The target was a tyrosine protein phosphatase from Sulfitobacter.

Target sequence: MPERFLIAADLPGQLTIMPCPTGEDLPDQFETFAQAGITRIISMLAPDEAALLGVASEAALCAKAGMVFENHPIVDFGLPDETAFRRLVIQIADHLHSGAHVAIHCRAGIGRSGMVASAVLIRLGQTPEQAIEQVSTGRGVSIPDTIEQRQFILNFEK

Starting binder sequence: SRERTRRRIIANLGMMAFFARRIKHYRRLVVEYRGKARENRETGRATPGEARQTEEALAFAESLLRAYQMLLRLYNRRLIALVRALNA

Modelled complex:
Amino acid sequence: MPERFLIAADLPGQLTIMPCPTGEDLPDQFETFAQAGITRIISMLAPDEAALLGVASEAALCAKAGMVFENHPIVDFGLPDETAFRRLVIQIADHLHSGAHVAIHCRAGIGRSGMVASAVLIRLGQTPEQAIEQVSTGRGVSIPDTIEQRQFILNFEK
Amino acid sequence: SRERTRRRIIANLGMMAFFARRIKHYRRLVVEYRGKARENRETGRATPGEARQTEEALAFAESLLRAYQMLLRLYNRRLIALVRALNA
């Protein structure tokens, strides 16, 4: 049963966060994501992390299911490059405005995914505090994983 | 199938191990920040801003500890159900 957490849907598109898909029958799980309307999957995993979790072939799995795959690695417990992160957030916001249902994952769907999702909501007009609260509510637990990640969200502009 | 259930058990255990590492991490931070908060109260040497930062860090660590403890309990219940299904 693939867990998915809807974060925002009052848009032309939708924003979802989730833990890394793992386990048996990955092709069936990715087909389920596509059937649920997801059109773009964004992974925050480092390549060696993806290999350890059994999703090194995630791009091929997404392509077979008709979804676009992007990988924008952030080290676990880490912070991204600010310029690259801002570019990614802008791209996600643009996809949402164009009607895409975007799913973002890391390992647990809490730290790195929480940071990206929060920044997207800030880009869409929320205050940092409102964004963190909305993502935490959607995930069902407090996000992100570190004070440094929280401070990064609080200082995110645009 | 029994093989599918076995694979789901292995994946579930992997996530539980990850949550346990997070719990260990946040327990250490909670102990550290509780100690610092106690020191701030007993000595009075921290500025008001420093004391606030310590209390915020403590609250944050406690919140994440609760979150990962809840996830570990959830996955433990899923593990029990999977093992029962394997033995049925």
């Amino acid at each position: 049963m693939p867990e998915r957490f809807l974060i925002a849907a009052d848009l032309p598109g939708q924003l979802t966060i989730m833990p890394c898909p793992t386990g048996e029958d990955l092709p069936d799980q990715f087909e389920t994501f596509a059937q649920a309307g997801i059109t773009r999957i964004i992974s925050m995993l480092a390549p060696d992390e993806a290999a350890l979790l059994g999703v090194a072939s995630e791009a091929a799995l997404c392509a077979k299911a008709g979804m676009v795959f992007e990988n924008h690695p952030i080290v676990d417990f880490g912070l991204p490059d600010e310029t690259a992160f801002r570019r990614l957030v802008i791209q996600i916001a643009d996809h949402l405005h164009s009607g895409a249902h975007v799913a973002i994952h890391c390992r647990a769907g809490i730290g790195r995914s929480g940071m990206v999702a929060s920044a997207v909501l800030i880009r869409l007009g929320q205050t940092p505090e409102q964004a963190i609260e909305q993502v935490s509510t959607g995930r069902g637990v407090s996000i992100p994983d570190t004070i440094e990640q929280r401070q990064f969200i609080l200082n995110f502009e645009k | 199938s029994r093989e599918r259930t076995r694979r789901r058990i292995i994946a579930n255990l992997g996530m539980m191990a990850f949550f346990a590492r997070r719990i260990k991490h946040y327990r250490r931070l909670v102990v550290e920040y509780r100690g610092k908060a106690r020191e701030n109260r007993e000595t009075g040497r921290a500025t008001p801003g420093e004391a606030r930062q310590t209390e915020e860090a403590l609250a944050f660590a406690e919140s994440l500890l609760r979150a990962y403890q809840m996830l570990l309990r959830l996955y433990n219940r899923r593990l029990i159900a999977l093992v029962r299904a394997l033995n049925a």

All structures and binding effects described here were predicted by computation, and none was measured experimentally.

## Mutant 1: Met15Phe and Ala57Asp

Predicted affinity fell when Met15Phe, in the binder's first helix, was combined with Ala57Asp, in its second. Met15 had only grazed target Arg107, and Ala57 had only grazed target Ile147. The mutant could not be placed reliably on the target, so there were no new contacts to interpret, and neither edit could be blamed alone. The starting sequence remained the working design.

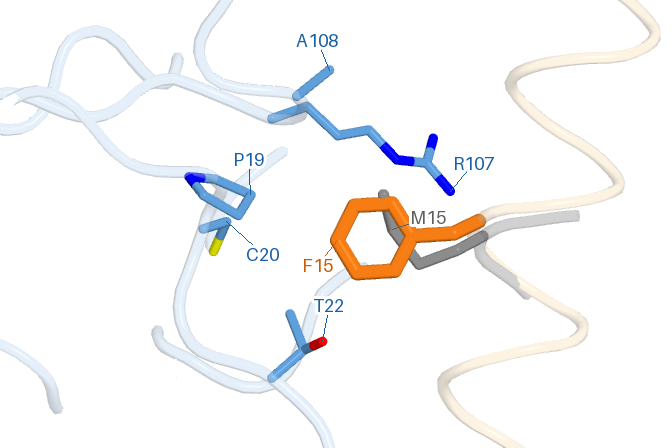
Met15Phe, with the old side chain in gray, the new one in orange, and target residues including Pro19, Arg107 and Ala108 in blue. Here and below, any dashes link polar atoms that lie close in one sampled model; the description keeps to bonds found in a majority of the models.

## Mutant 2: Ala61Leu

With Ala61Leu, in the second helix, predicted affinity rose sharply. Alanine had made no consistent contact, whereas leucine reached target Ile147, and binder Tyr33 and Ala57 also settled against that residue. The larger hydrophobic side chain probably completed a cluster around Ile147. This apparently outweighed the loss of binder Gly14's backbone hydrogen bond to target Arg107 and of binder Phe60's contact with target Asp145. The mutant became the working design.

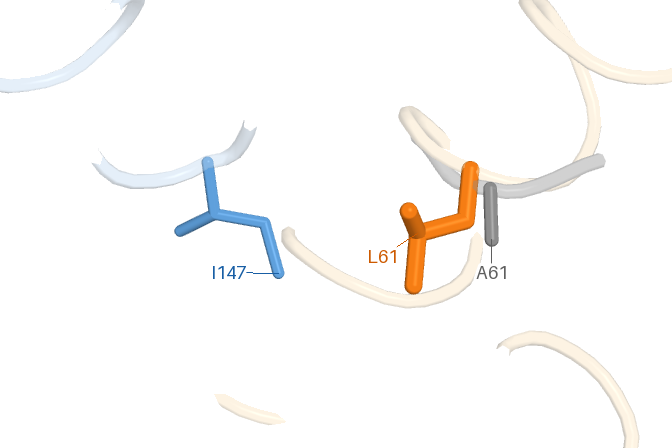
Ala61Leu beside target Ile147.

## Mutant 3: Arg22Ile

The first-helix edit Arg22Ile was expected to reduce affinity greatly. Arginine had formed salt bridges with target Asp76 and Asp145 while lying against target Phe77. With isoleucine, no dependable binding arrangement emerged. A short, branched hydrocarbon was probably a poor match for this acidic site, and the working design kept Arg22.

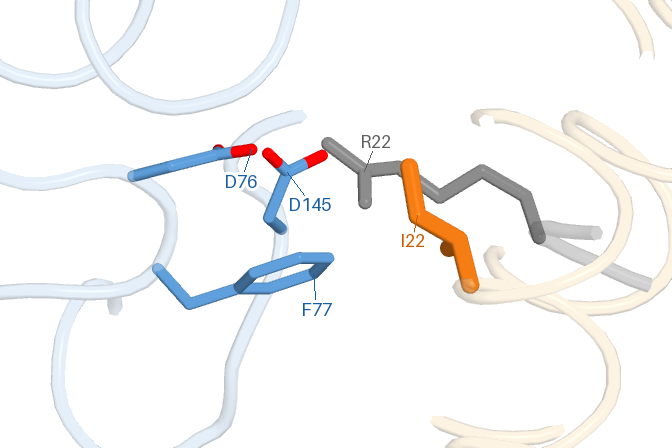
Arg22Ile with target Asp76, Phe77 and Asp145.

## Mutant 4: Arg78Lys

Arg78Lys, toward the end of the second helix, left predicted affinity essentially unchanged. Arginine had both rested against target Glu3 and formed a salt bridge with it. Lysine preserved only the salt bridge, suggesting that the extra packing added little. The edit was not carried forward.

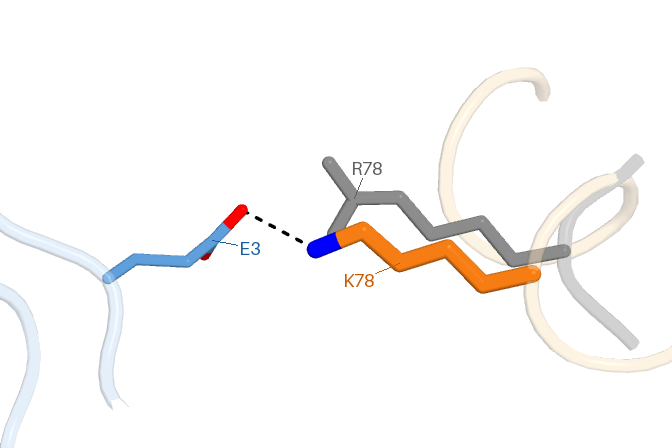
Arg78Lys next to target Glu3.

## Mutant 5: Tyr26Phe

Predicted affinity fell steeply with Tyr26Phe in the first helix. Tyrosine had hydrogen-bonded to both the backbone and the side chain of target Asp145. Phenylalanine still touched that aspartate but lacked the hydroxyl needed for those bonds. Because the two residues differ only by this group, the comparison pointed to the hydroxyl as the valuable feature. Tyr26 was retained.

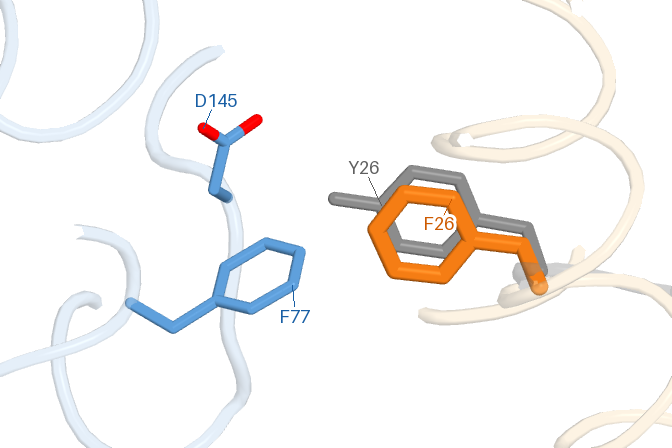
Tyr26Phe with target Phe77 and Asp145.

## Mutant 6: Ala67Val

Ala67Val, in the second helix, brought a large fall in predicted affinity. Alanine had sat against target Val141, and the valine mutant gave no trustworthy complex. Valine branches close to the backbone, so it may have crowded a tight spot or suited the helix less well. The working design kept alanine.

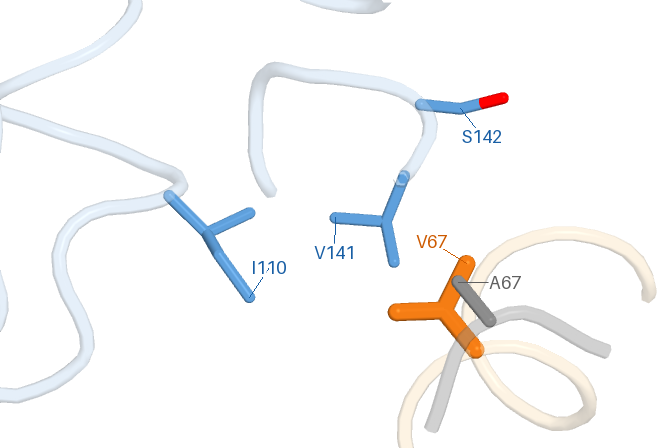
Ala67Val near target Ile110, Val141 and Ser142.

## Mutant 7: Phe18Leu

In the first helix, Phe18Leu was expected to reduce affinity substantially. The phenylalanine ring had lain against target Arg107 and Ala108, but with leucine the binder's placement became uncertain. Although leucine is also hydrophobic, it probably could not replace the broad, flat face that the ring offered this loop. The edit was dropped.

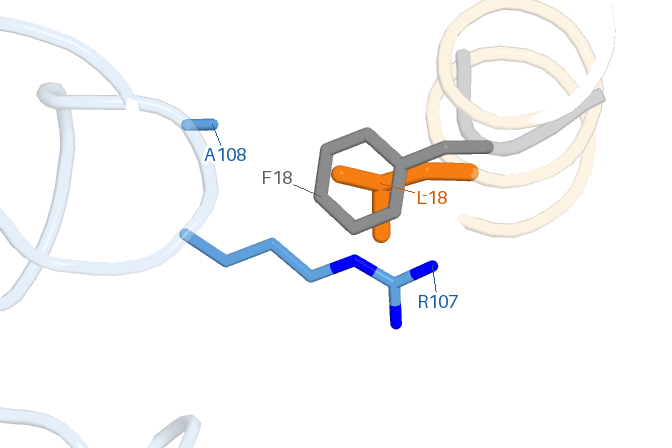
Phe18Leu beside target Arg107 and Ala108.

## Mutant 8: Arg22His

Predicted affinity fell with Arg22His. Histidine maintained arginine's contact with target Phe77 but gave up the salt bridges to target Asp76 and Asp145, a plausible cost in this version of the binder. The fall was smaller than with isoleucine, perhaps because a flat, polar ring partly imitates arginine's flat end group. Arg22 stayed.

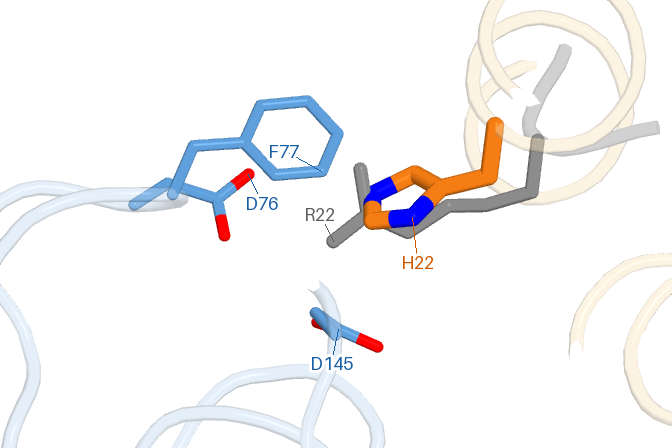
Arg22His among target Asp76, Phe77 and Asp145.

## Mutant 9: Arg7Leu and Leu64Met

Together, Arg7Leu in the first helix and Leu64Met in the second made little difference to predicted affinity. Leu7 still touched target Glu24, though without arginine's salt bridge. Met64 stayed against target Ser142 and exchanged leucine's contact with Asp145 for one with Pro144.

Elsewhere, binder Met15 met target Ala108, and binder Phe60 traded target Pro144 for Asp145. Binder Tyr33 lost touch with target Ile147, and binder Ser63 lost its hydrogen bond to target Ser142. Gains and losses may have balanced, and neither edit was kept.

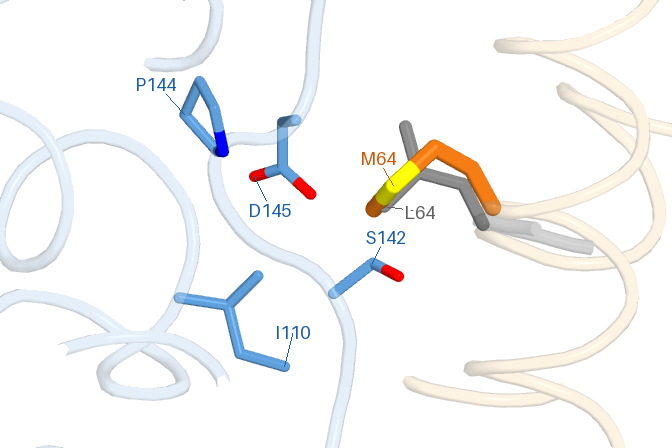
Leu64Met with target Ile110, Ser142, Pro144 and Asp145.

## Mutant 10: Leu64Asn

Leu64Asn was expected to reduce affinity. Where leucine had rested on target Ser142 and Asp145, asparagine hydrogen-bonded to Ser142 and to the backbone of Pro144 and Asp145. Binder Tyr26 and Phe60 also gained packing against target Asp145. A polar group must give up its bonds to water when it enters an interface, so the new hydrogen bonds may not have repaid the loss of leucine's nonpolar surface. The working design kept Leu64.

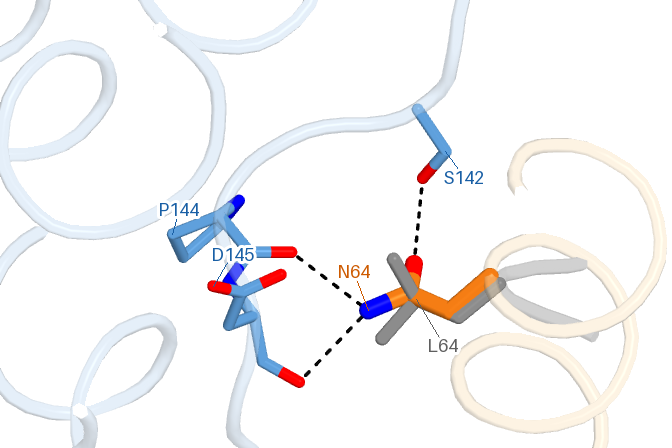
Leu64Asn alongside target Ser142, Pro144 and Asp145.

## Mutant 11: Arg22Lys

With Arg22Lys, predicted affinity fell sharply. No reliable complex was obtained to show whether lysine could take over arginine's contacts with target Asp76, Phe77 and Asp145. Positive charge alone was evidently insufficient. Since histidine had fared better, a flat polar group beside Phe77 may have mattered more. The edit was discarded.

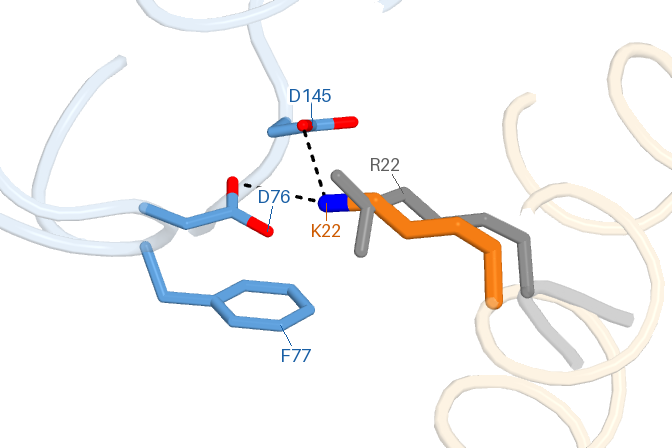
Arg22Lys near target Asp76, Phe77 and Asp145.

## Mutant 12: His25Tyr and Phe60Leu

Pairing His25Tyr in the first helix with Phe60Leu in the second was expected to reduce affinity greatly. His25 had touched target Phe77, while Phe60 had spread across target Pro144, Thr146, Ile147 and Arg150. The mutant had no well-defined position on the target. Tyrosine might have been too bulky or leucine too small, but their effects could not be separated. Both were left behind.

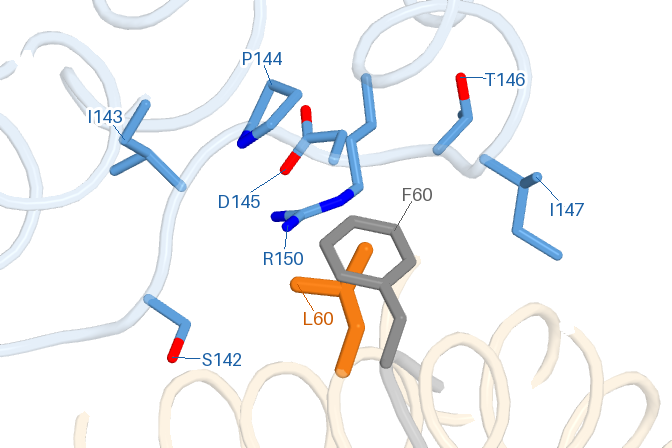
Phe60Leu with the target stretch from Ser142 to Ile147, plus Arg150.

## Mutant 13: Arg27Lys and Ala57Asp

Predicted affinity rose when Arg27Lys in the first helix accompanied Ala57Asp in the second. Neither residue at position 27 engaged the target consistently, and Asp57 lay against target Ile147 as alanine had. The contacts therefore did not explain the gain. Ala57Asp had also appeared in mutant 1, but with another partner and without Leu61, so that comparison could not assign credit. Both edits entered the working design.

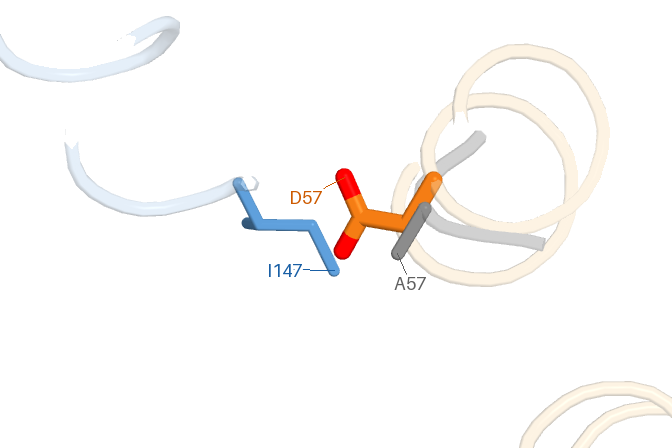
Ala57Asp beside target Ile147.

## Mutant 14: Ala67Ser

Ala67Ser was expected to enhance affinity. Serine preserved the contact with target Val141 and added a hydrogen bond to the backbone of target Ser142. Unlike valine, it was apparently small enough to fit, so its hydroxyl could add an interaction without sacrificing the existing one. The edit joined the working design.

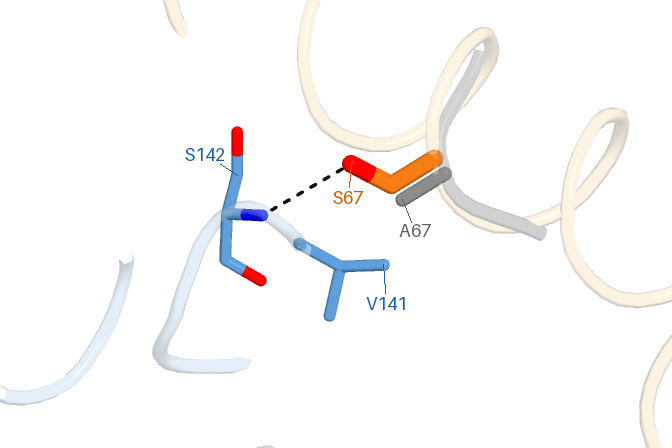
Ala67Ser with target Val141 and Ser142.

## Mutant 15: Leu71Gly

Leu71Gly, in the second helix, produced a steep fall in predicted affinity. Leucine had made hydrophobic contact with target Val141, whereas glycine, which has no side chain, made no lasting contact. The lost packing was a likely cause, and glycine's flexibility may also have loosened the helix. Leu71 was retained.

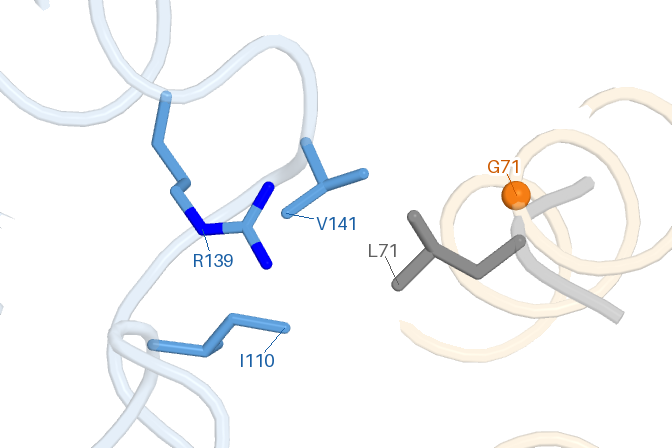
Leu71Gly near target Ile110, Arg139 and Val141.

## Mutant 16: Arg22His

Made in the working design that now carried Lys27, Asp57 and Ser67, Arg22His left predicted affinity about level. As in mutant 8, histidine touched target Phe77 and lost the salt bridges to target Asp76 and Asp145, so the local contacts did not account for the different outcome. The intervening edits may have made those bridges less necessary. Arg22 remained in place.

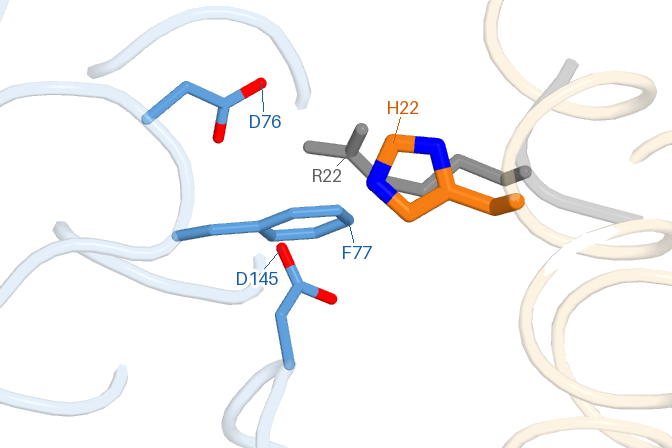
Arg22His with target Asp76, Phe77 and Asp145.

## Mutant 17: Met15Phe

Predicted affinity held steady with Met15Phe alone. Methionine had leaned on target Ala108, while phenylalanine met target Pro19 and Arg107 instead, apparently an even exchange. The ring was thus tolerated here, although this did not establish its effect in mutant 1, where the surrounding sequence differed. The edit was not adopted.

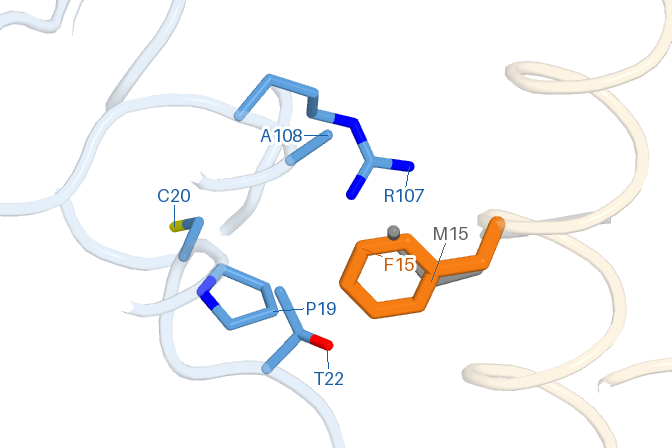
Met15Phe among target Pro19, Cys20, Thr22, Arg107 and Ala108.

## Mutant 18: Arg8Lys and Asp57Thr

Arg8Lys in the first helix and Asp57Thr in the second were together expected to reduce affinity greatly. Lys8 made fuller contact with target Met1 than arginine had, but Thr57 only brushed target Ile147, against which aspartate had rested. Binder Tyr33 and Leu61 also lost Ile147, and binder Phe60 lost target Ile143. Disruption of the cluster around Ile147 was a plausible cause, though neither edit was tested alone. The working design was left as it stood.

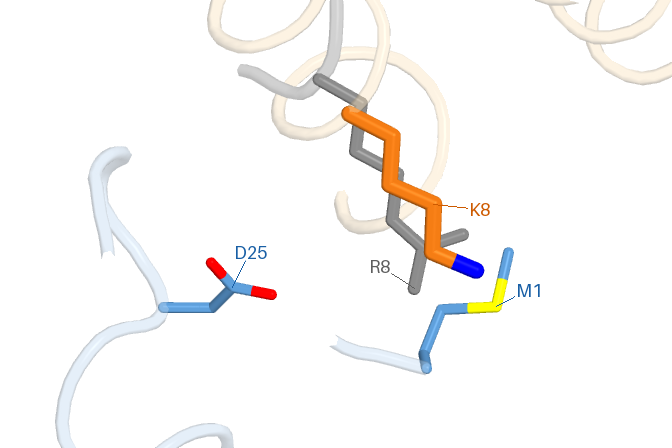
Arg8Lys with target Met1 and Asp25.

## The final design and what the predictions favored

The best design of the series was mutant 14, which carried Arg27Lys, Ala57Asp, Ala61Leu and Ala67Ser. Its predicted affinity was far above that of the starting binder, and its interface was modelled with confidence.

Final binder sequence: SRERTRRRIIANLGMMAFFARRIKHYKRLVVEYRGKARENRETGRATPGEARQTEEDLAFLESLLRSYQMLLRLYNRRLIALVRALNA

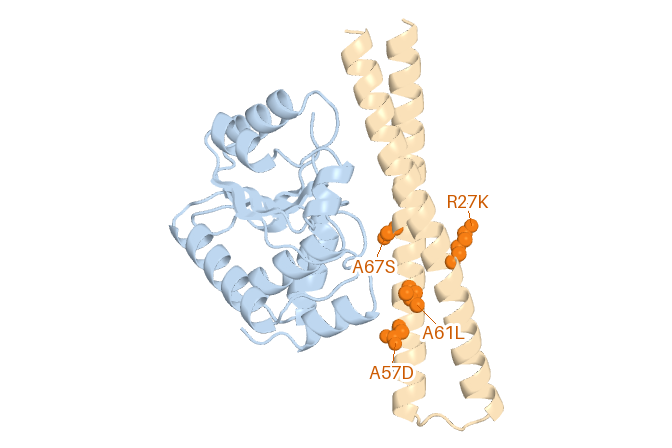
The whole final complex, with the target in pale blue, the binder in pale orange, and side chains that differ from the start as orange spheres.

Along the binder's second helix, the predictions favored close packing against the target stretch from Val141 to Ile147. Leucine at binder position 61 gave the largest gain, joining Tyr33, Asp57 and Phe60 around target Ile147. Binder position 64 did better with nonpolar leucine than with asparagine, and position 71 needed a side chain such as leucine to reach target Val141. Between them, position 67 favored a small residue, preferably a serine able to bond to the target backbone.

On the first helix, the predictions favored an aromatic ring at position 18 against target Arg107 and Ala108, and a tyrosine hydroxyl at position 26 for target Asp145. Arginine was the most dependable choice at position 22, facing target Asp76, Phe77 and Asp145, with histidine matching it in only one background. Binder positions 15 and 78 were more forgiving, accepting phenylalanine and lysine respectively.

The binder edits to avoid, on these predictions, were isoleucine or lysine at 22, leucine at 18, phenylalanine at 26, asparagine at 64, valine at 67 and glycine at 71. His25Tyr with Phe60Leu, and Arg8Lys with Asp57Thr, were strongly disfavored as pairs. Overall, the predictions favored side chains that fitted the target closely and supplied hydrogen bonds without giving up nonpolar packing.